Client: The target is carboxymethylenebutenolidase from Sphingomonadaceae: MARIDSFDGDRFDAYVAAPADGGAAPGIVVIQEIRGVNEDIRGICDRLARQGHLAIAPDMLWRQERNAVFDPDTPAGWDKAMALHEGFDEDKAVRDIASAVDWLRAQPGCSGKVGVIGYCLGGKLAFLSAARAGADAAVAYYGIGIEHVLDAIDDGFAPTLLHVAALDRFVPAEAQAALAEQARRTPALTTHIYPGAHHAFARSEGVHFHADASATAQRRTEQFLQTHLRDGGRP

The starting design is an 83-residue minibinder: SKLLNDMYDLLKEVKNSPEYKKLDKSDKNKFSEITSAIKAMKEDGEIEEKTNKLAKDELEKAKKKKDPKIILKRLNLMLIMMD

Predicted complex (target, then binder):
Amino acid sequence: MARIDSFDGDRFDAYVAAPADGGAAPGIVVIQEIRGVNEDIRGICDRLARQGHLAIAPDMLWRQERNAVFDPDTPAGWDKAMALHEGFDEDKAVRDIASAVDWLRAQPGCSGKVGVIGYCLGGKLAFLSAARAGADAAVAYYGIGIEHVLDAIDDGFAPTLLHVAALDRFVPAEAQAALAEQARRTPALTTHIYPGAHHAFARSEGVHFHADASATAQRRTEQFLQTHLRDGGRP
Amino acid sequence: SKLLNDMYDLLKEVKNSPEYKKLDKSDKNKFSEITSAIKAMKEDGEIEEKTNKLAKDELEKAKKKKDPKIILKRLNLMLIMMD
């Protein structure tokens, strides 16, 4: 576990997964879904570490309750989710991600390149981090509401990859069209739409898991990170 | 489907409230996101019985909130957890 100084004088924890090889590695900040830094999110960090990344998952709900993990399918977990997310502040969350990016970039094991990957709620935060958090690259899985924050794209917008589920209940066809149109105008933005995939299609234990779409998205993510964090990425 | 119709009714009450008019664009965009999710769920109709009960209880709690920002946050999260 790492402890990161927040922008406003406090500290929050992050799960850490490091590659077995002690050589310098690109950093990855993994942004949770609504369920906390749970087994699924920690598993993503572990996989990224096996692929040669220094991966961390910051506790995005720390301002409400530190290191909360809960199962919304139970009454107690449902109530916890509602209580913790009611106070969630998106702007503060992006600033906390910036602190995590800065912390990770400063680690002796980090190459100096840091990407951000986010899922669902975290997908929108990953997109915003490409503009506001100093990320060198961003990947968003089925982010909700990205079509409403496209004006965040500026001259410093980092290379960003969007994995869009064609059947996502929260991202209707007109939103998908808006994302695709923006990608055509924005060289840093790449969008892939997955036919037959629903929201959270990459969550391996989820009801919407789609093996083929998940495998394709993972391969595209790996290639994208190689390009922008290792070979040709700035700097 | 009664649950989804009741959620839509609450959403309309929120939109018509004076407090809603004071919300910023980001919070108002949640209205359209929630509306889209309700429409999609009504079309496919597949909701687990256990989750449906939790959502019904949460809807009753959400009706008691006065701040439209809070109501929209709760409805949005409900829909994500129902999905």
């Amino acid at each position: 576990m790492a402890r990161i100084d927040s922008f406003d004088g406090d500290r929050f924890d992050a799960y850490v997964a490091a590659p077995a090889d002690g050589g310098a590695a690109p950093g990855i900040v993994v942004i949770q879904e609504i369920r906390g830094v749970n087994e699924d999110i920690r598993g993503i960090c572990d996989r990224l570490a096996r692929q040669g990344h220094l991966a961390i998952a910051p506790d995005m709900l720390w301002r409400q309750e530190r290191n909360a993990v809960f199962d919304p399918d139970t009454p107690a977990g449902w109530d916890k989710a509602m209580a913790l997310h009611e106070g969630f502040d998106e702007d503060k969350a992006v600033r906390d991600i910036a602190s995590a990016v800065d912390w990770l970039r400063a680690q002796p094991g980090c190459s100096g390149k840091v990407g951000v990957i986010g899922y669902c709620l975290g997908g929108k935060l990953a997109f915003l981090s490409a503009a506001r958090a100093g990320a060198d690259a961003a990947v968003a899985y089925y982010g909700i509401g990205i079509e409403h924050v496209l004006d965040a794209i500026d001259d410093g917008f980092a290379p960003t990859l969007l994995h869009v589920a064609a059947l996502d209940r929260f991202v209707p066809a007109e939103a998908q069209a808006a994302l695709a149109e923006q990608a055509r105008r924005t060289p840093a933005l790449t969008t892939h739409i997955y036919p037959g995939a629903h929201h959270a299609f990459a969550r391996s234990e989820g009801v919407h898991f789609h093996a083929d779409a998940s495998a394709t998205a993972q391969r595209r993510t790996e290639q994208f990170l190689q390009t922008h964090l290792r070979d040709g990425g700035r700097p | 489907s009664k649950l989804l119709n009741d959620m839509y009714d609450l959403l309309k009450e929120v939109k018509n409230s004076p407090e809603y008019k004071k919300l910023d664009k980001s919070d108002k965009n949640k209205f359209s996101e929630i509306t889209s999710a309700i429409k999609a769920m009504k079309e496919d109709g597949e909701i687990e019985e256990k989750t449906n009960k939790l959502a019904k209880d949460e809807l009753e709690k959400a009706k008691k909130k006065k701040d439209p920002k809070i109501i929209l946050k709760r409805l949005n999260l409900m829909l994500i957890m129902m999905d």

Where does it sit?

Consultant: It covers a helical stretch of the target around Trp78 and Met82, plus loops bearing Ile34, Arg169 and Phe170. All structures and outcomes here are model predictions, not measurements.

Client: What do the binder edits Ala40→Val and Met81→Val do?

Consultant: Predicted affinity is much lower. In helix 5, binder Met81 touches target Ile34, Pro72, Trp78, Ala81 and Met82; the shorter valine misses the last two. In helix 3, Val40 loses target Arg169. Either loss could matter.

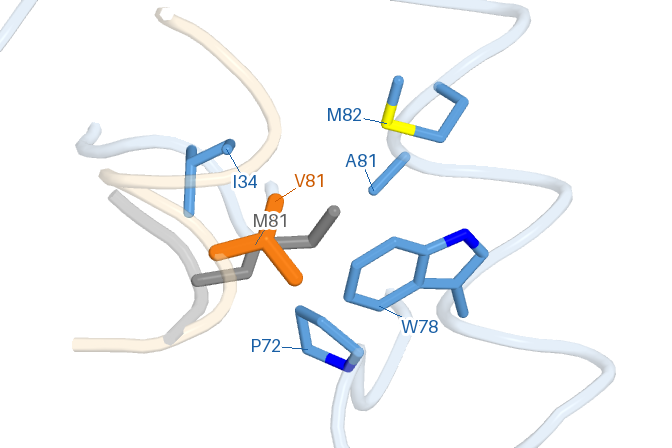
Met81→Val (old side chain gray, new orange) with target Ile34, Trp78 and Met82 (blue). Dashes in these pictures mark polar contacts in a single prediction; the text counts only contacts that most of the models share.

Client: And Glu33→Ile with Leu77→Thr?

Consultant: The predicted effect is positive, and this mutant becomes the working design. Binder Glu33 meets only target His148, while isoleucine adds Ile144 and Phe170, nonpolar partners that plausibly suit it. The smaller Thr77 keeps target Met82 and His85 but gives up Ile34 and Ala81 here. Neither edit can be credited alone.

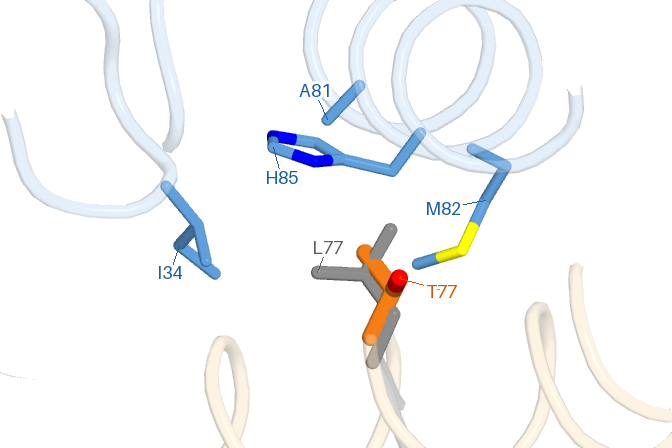
Leu77→Thr with target Ile34, Ala81, Met82 and His85.

Client: What about Glu58→Met and Met78→Trp?

Consultant: That is a far poorer predicted binder. Position 58, in helix 4, loses target Trp78, which the new tryptophan touches instead of target Met82. Binder Asp44 also loses its salt bridge to target Arg169, so the added bulk may shift the binder.

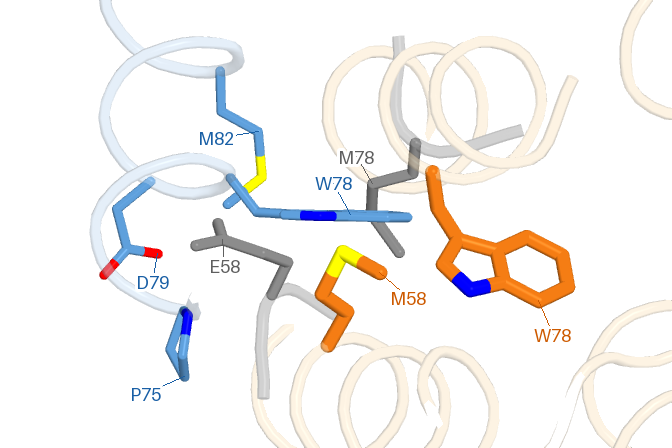
Glu58→Met and Met78→Trp with target Trp78, Asp79 and Met82.

Client: Ala37→Tyr with Met78→Val?

Consultant: By the model, it is far less likely to bind. Binder Ala37 lies against target Phe170 and hydrogen-bonds backbone to backbone with Arg169, while binder Met78 touches target Met82. Tyrosine may not fit, but the mutant cannot be placed reliably, so that is conjecture.

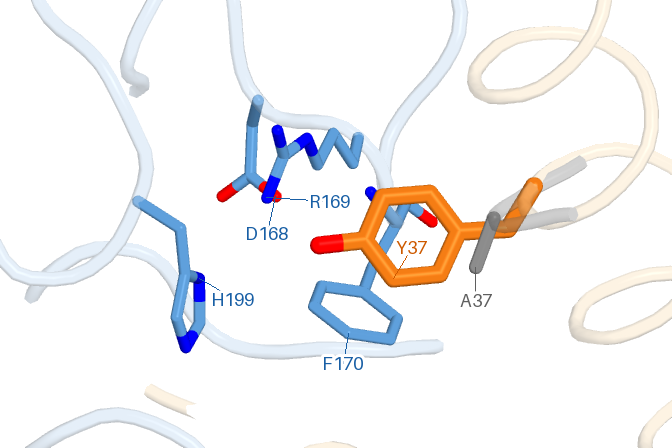
Ala37→Tyr, overlaid on the working design's pose, with target Arg169 and Phe170.

Client: How do Ser32→Ala, Ile70→Val and Met82→Phe fare?

Consultant: Predicted affinity is about the same, so they are not kept. Phenylalanine rests on target Trp78, which the methionine only grazes. Valine still meets target Glu86, and alanine gives up just a marginal contact with target His148.

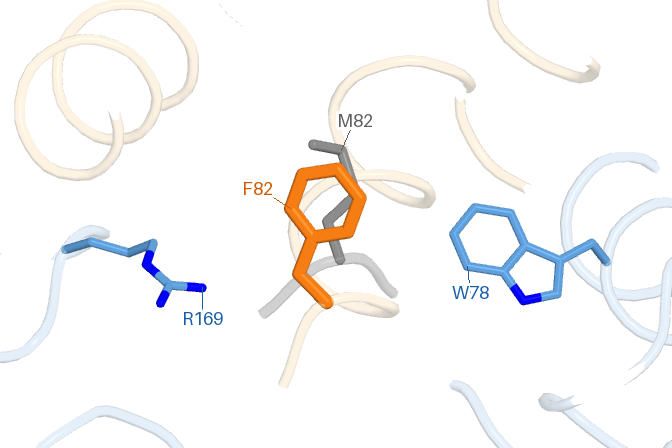
Binder Met82→Phe with target Trp78 and Arg169.

Client: Ala40→Leu and Leu54→Glu?

Consultant: The predicted effect is strongly negative. Both positions keep their target partners, Arg169 for 40 and Pro75 and Trp78 for 54, but a charge against those nonpolar rings is probably costly. Binder Ile33 also parts from target Ile144 and Phe170.

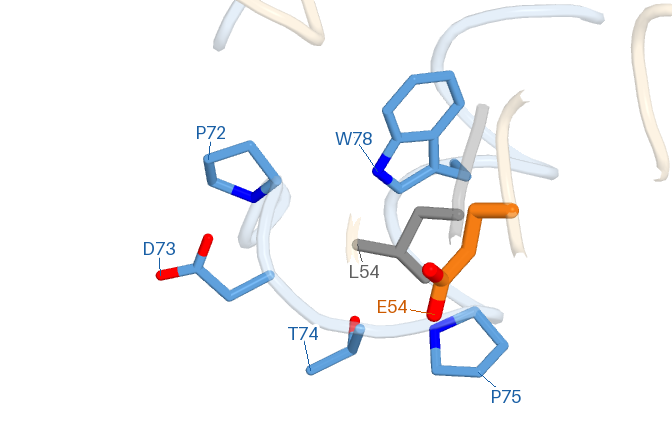
Leu54→Glu with target Pro75 and Trp78.

Client: What of Asn29→Asp, Glu58→Gln and Asn76→Leu?

Consultant: This is a better predicted binder, and all three join the working design. Binder Glu58 sits near the like charge of target Asp79; neutral glutamine hydrogen-bonds to it instead. Leu76 reaches target Phe170, where asparagine has no stable partner, and position 29 stays on target His148. Both charge relief and added packing may contribute.

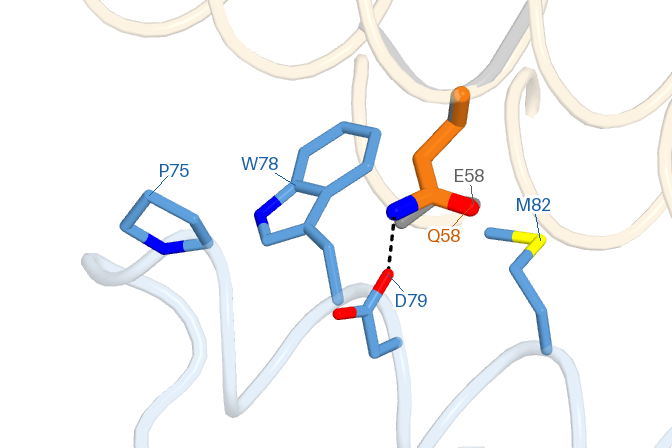
Glu58→Gln with target Trp78, Asp79 and Met82.

Client: Thr77→Tyr, Met81→Asp and Met82→Ser?

Consultant: Predicted affinity is lower. Aspartate forms a salt bridge with target Arg35 but abandons Ile34, Phe70, Pro72 and Ala81, probably a poor trade. Tyrosine swaps target Ala81 for Leu121, and serine loses a faint touch on target Trp78.

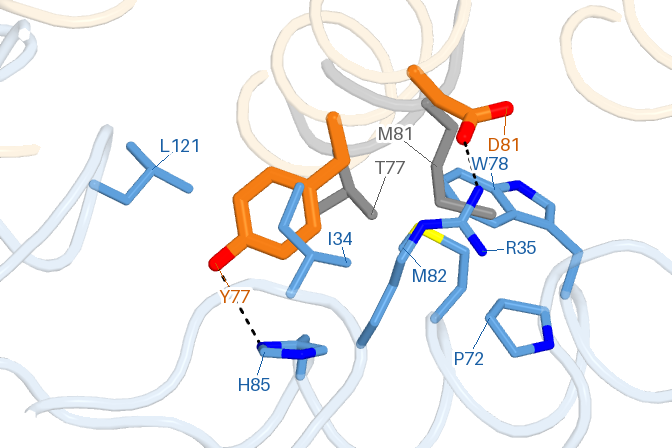
Thr77→Tyr and Met81→Asp with target Ile34, Arg35, Trp78 and Leu121.

Client: And Ile70→Leu with Arg74→Lys?

Consultant: The predicted effect is neutral, and the working design stands. Leucine still touches target Glu86. Lysine loses target Met82 but preserves the salt bridge to Glu86, so the chemistry changes little.

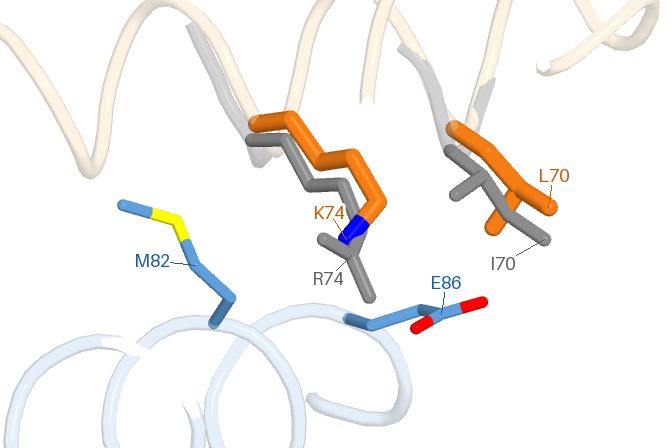
Arg74→Lys and Ile70→Leu with target Met82 and Glu86.

Client: What happens with Asp29→Ala, Ser36→Ala and Lys50→Leu?

Consultant: The mutant is about as likely to bind, by the model, and is not adopted. Position 29 keeps target His148, and leucine touches target Asp73 more fully than lysine does. Position 36 keeps target Pro172 but loses its hydrogen bond to the Arg169 backbone, which appears dispensable.

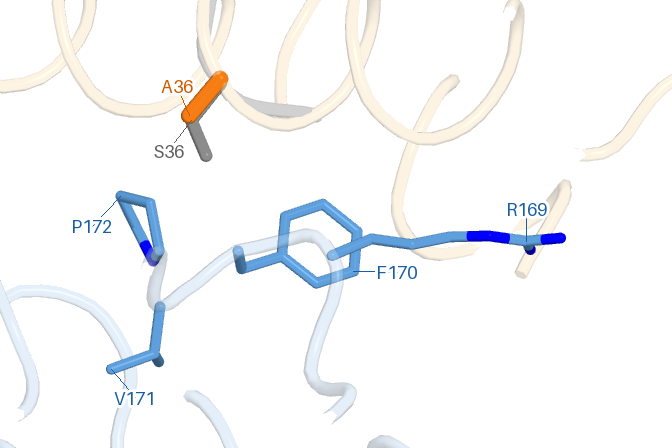
Ser36→Ala with target Arg169 and Pro172.

Client: Ala40→Lys, Lys50→Arg and Arg74→Lys?

Consultant: Predicted affinity hardly moves, and nothing carries forward. Each position keeps its target neighbors: Arg169 for 40, a graze of Asp73 for 50, and Met82 and Glu86 for 74. Since lysine fits at 40, size alone seems not to explain the valine and leucine mutants.

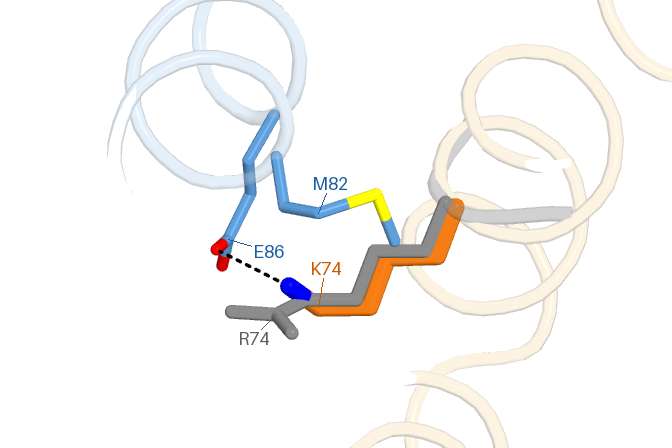
Arg74→Lys with target Met82 and Glu86.

Client: How about Lys61→Ile and Leu79→Glu?

Consultant: They make a much poorer predicted binder. Isoleucine removes the salt bridge to target Asp79. Glutamate gains a backbone hydrogen bond to target Arg169 but replaces leucine with a charge against Phe170, and binder Asp44 loses its salt bridge. The lost pairings and the misplaced charge could each contribute.

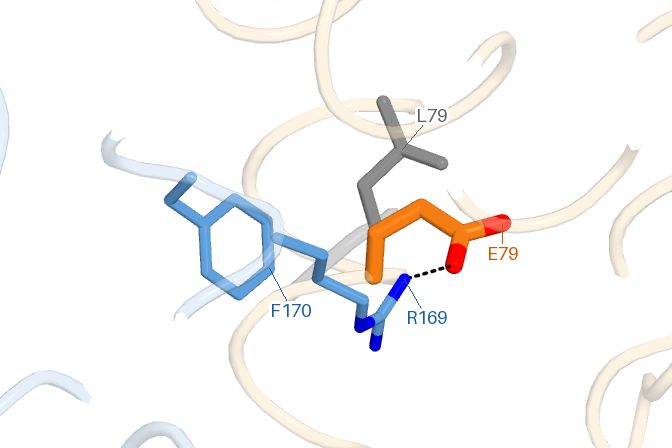
Leu79→Glu with target Arg169 and Phe170.

Client: Asp29→Asn with Met41→Tyr?

Consultant: There is essentially no predicted effect, so the working design stays. Tyrosine lies on target Arg169 as methionine does, and asparagine remains on target His148. This reversal suggests that the earlier gain owes more to binder positions 58 or 76 than to 29.

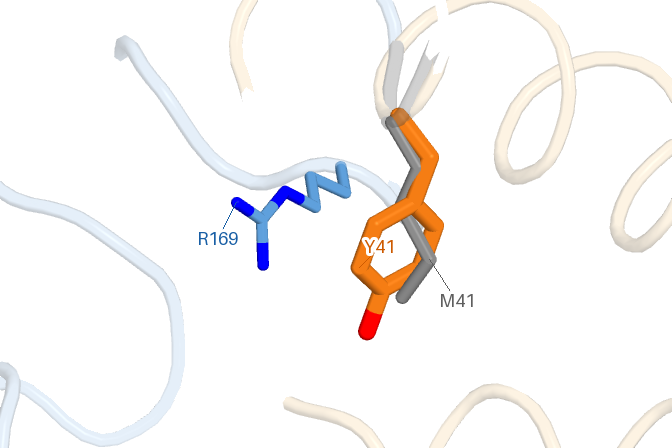
Met41→Tyr with target Arg169.

Client: Ala37→Met, Leu79→Val and Asp83→Leu?

Consultant: By the model, this mutant is less likely to bind. All three positions still touch target Phe170. However, the backbone hydrogen bond from 37 and the salt bridge from terminal residue 83, both to target Arg169, give way to simple packing, which probably suits arginine less.

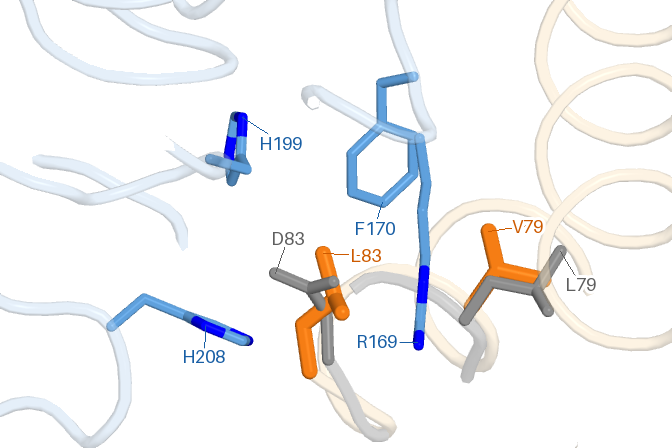
Asp83→Leu and Leu79→Val with target Arg169, Phe170 and His199.

Client: And Ile33→Thr, Gln58→Tyr and Thr77→Asp?

Consultant: The predicted effect is negative. Thr33 keeps target Phe170 but loses Ile144 and His148. Tyrosine touches target Asp79 without glutamine's hydrogen bond. Aspartate loses target Ala81 and His85 and sets a charge beside Ile34 and Met82. Any of these could be responsible.

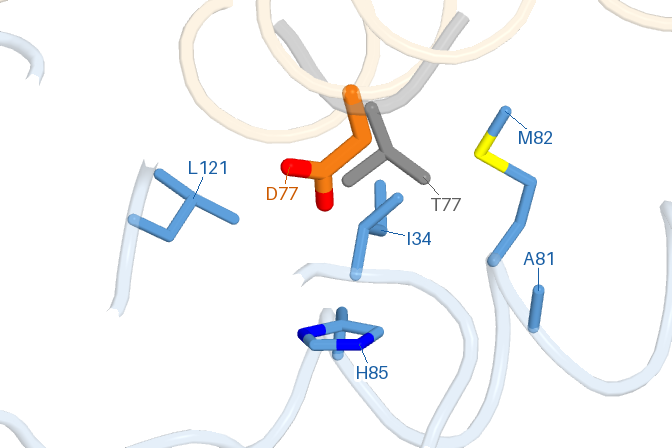
Thr77→Asp with target Ile34, Ala81, Met82 and His85.

Client: Which design comes out best overall?

Consultant: The one carrying Asn29→Asp, Glu33→Ile, Glu58→Gln, Asn76→Leu and Leu77→Thr. It is a far better predicted binder than the start, with a confidently modelled interface: SKLLNDMYDLLKEVKNSPEYKKLDKSDKDKFSIITSAIKAMKEDGEIEEKTNKLAKDQLEKAKKKKDPKIILKRLLTMLIMMD

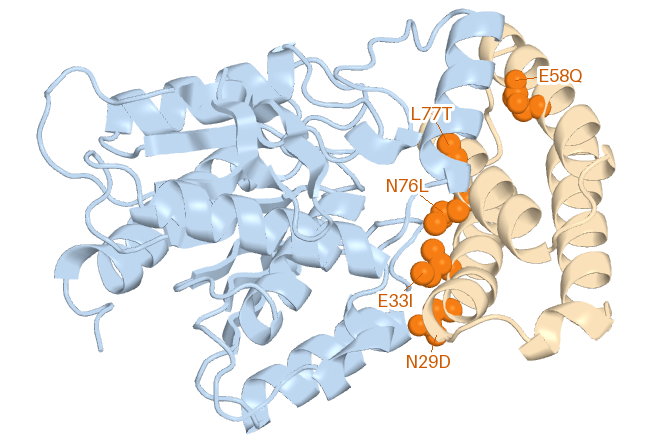
The final complex, target pale blue and binder pale orange, with side chains that differ from the start as orange spheres.

Client: So what does this target want from a binder?

Consultant: The predictions favor a nonpolar center with polar partners around it, though the edits come in groups, so individual roles are inferred. Binder Ile33, Leu76, Leu79 and Ile80 cover target Phe170, with small Ala37 close against that loop. Binder Leu54 and the long Met81 lie on target Trp78, and compact, uncharged Thr77 suits the space by target Met82 and His85.

Around these, they favor binder Gln58 and Lys61 facing target Asp79, a positive residue at 74 for target Glu86, and binder Asp44 and Asp83 for target Arg169. Binder positions 29, 32, 36, 41, 50 and 70 appear tolerant. The patterns to avoid, going by the poorer predicted binders, are acids at 54, 77, 79 or 81, bulk at 37, shorter side chains at 33 or 81, and nonpolar replacements for salt bridges. Replacing binder Met78, or putting valine or leucine at 40, also calls for caution.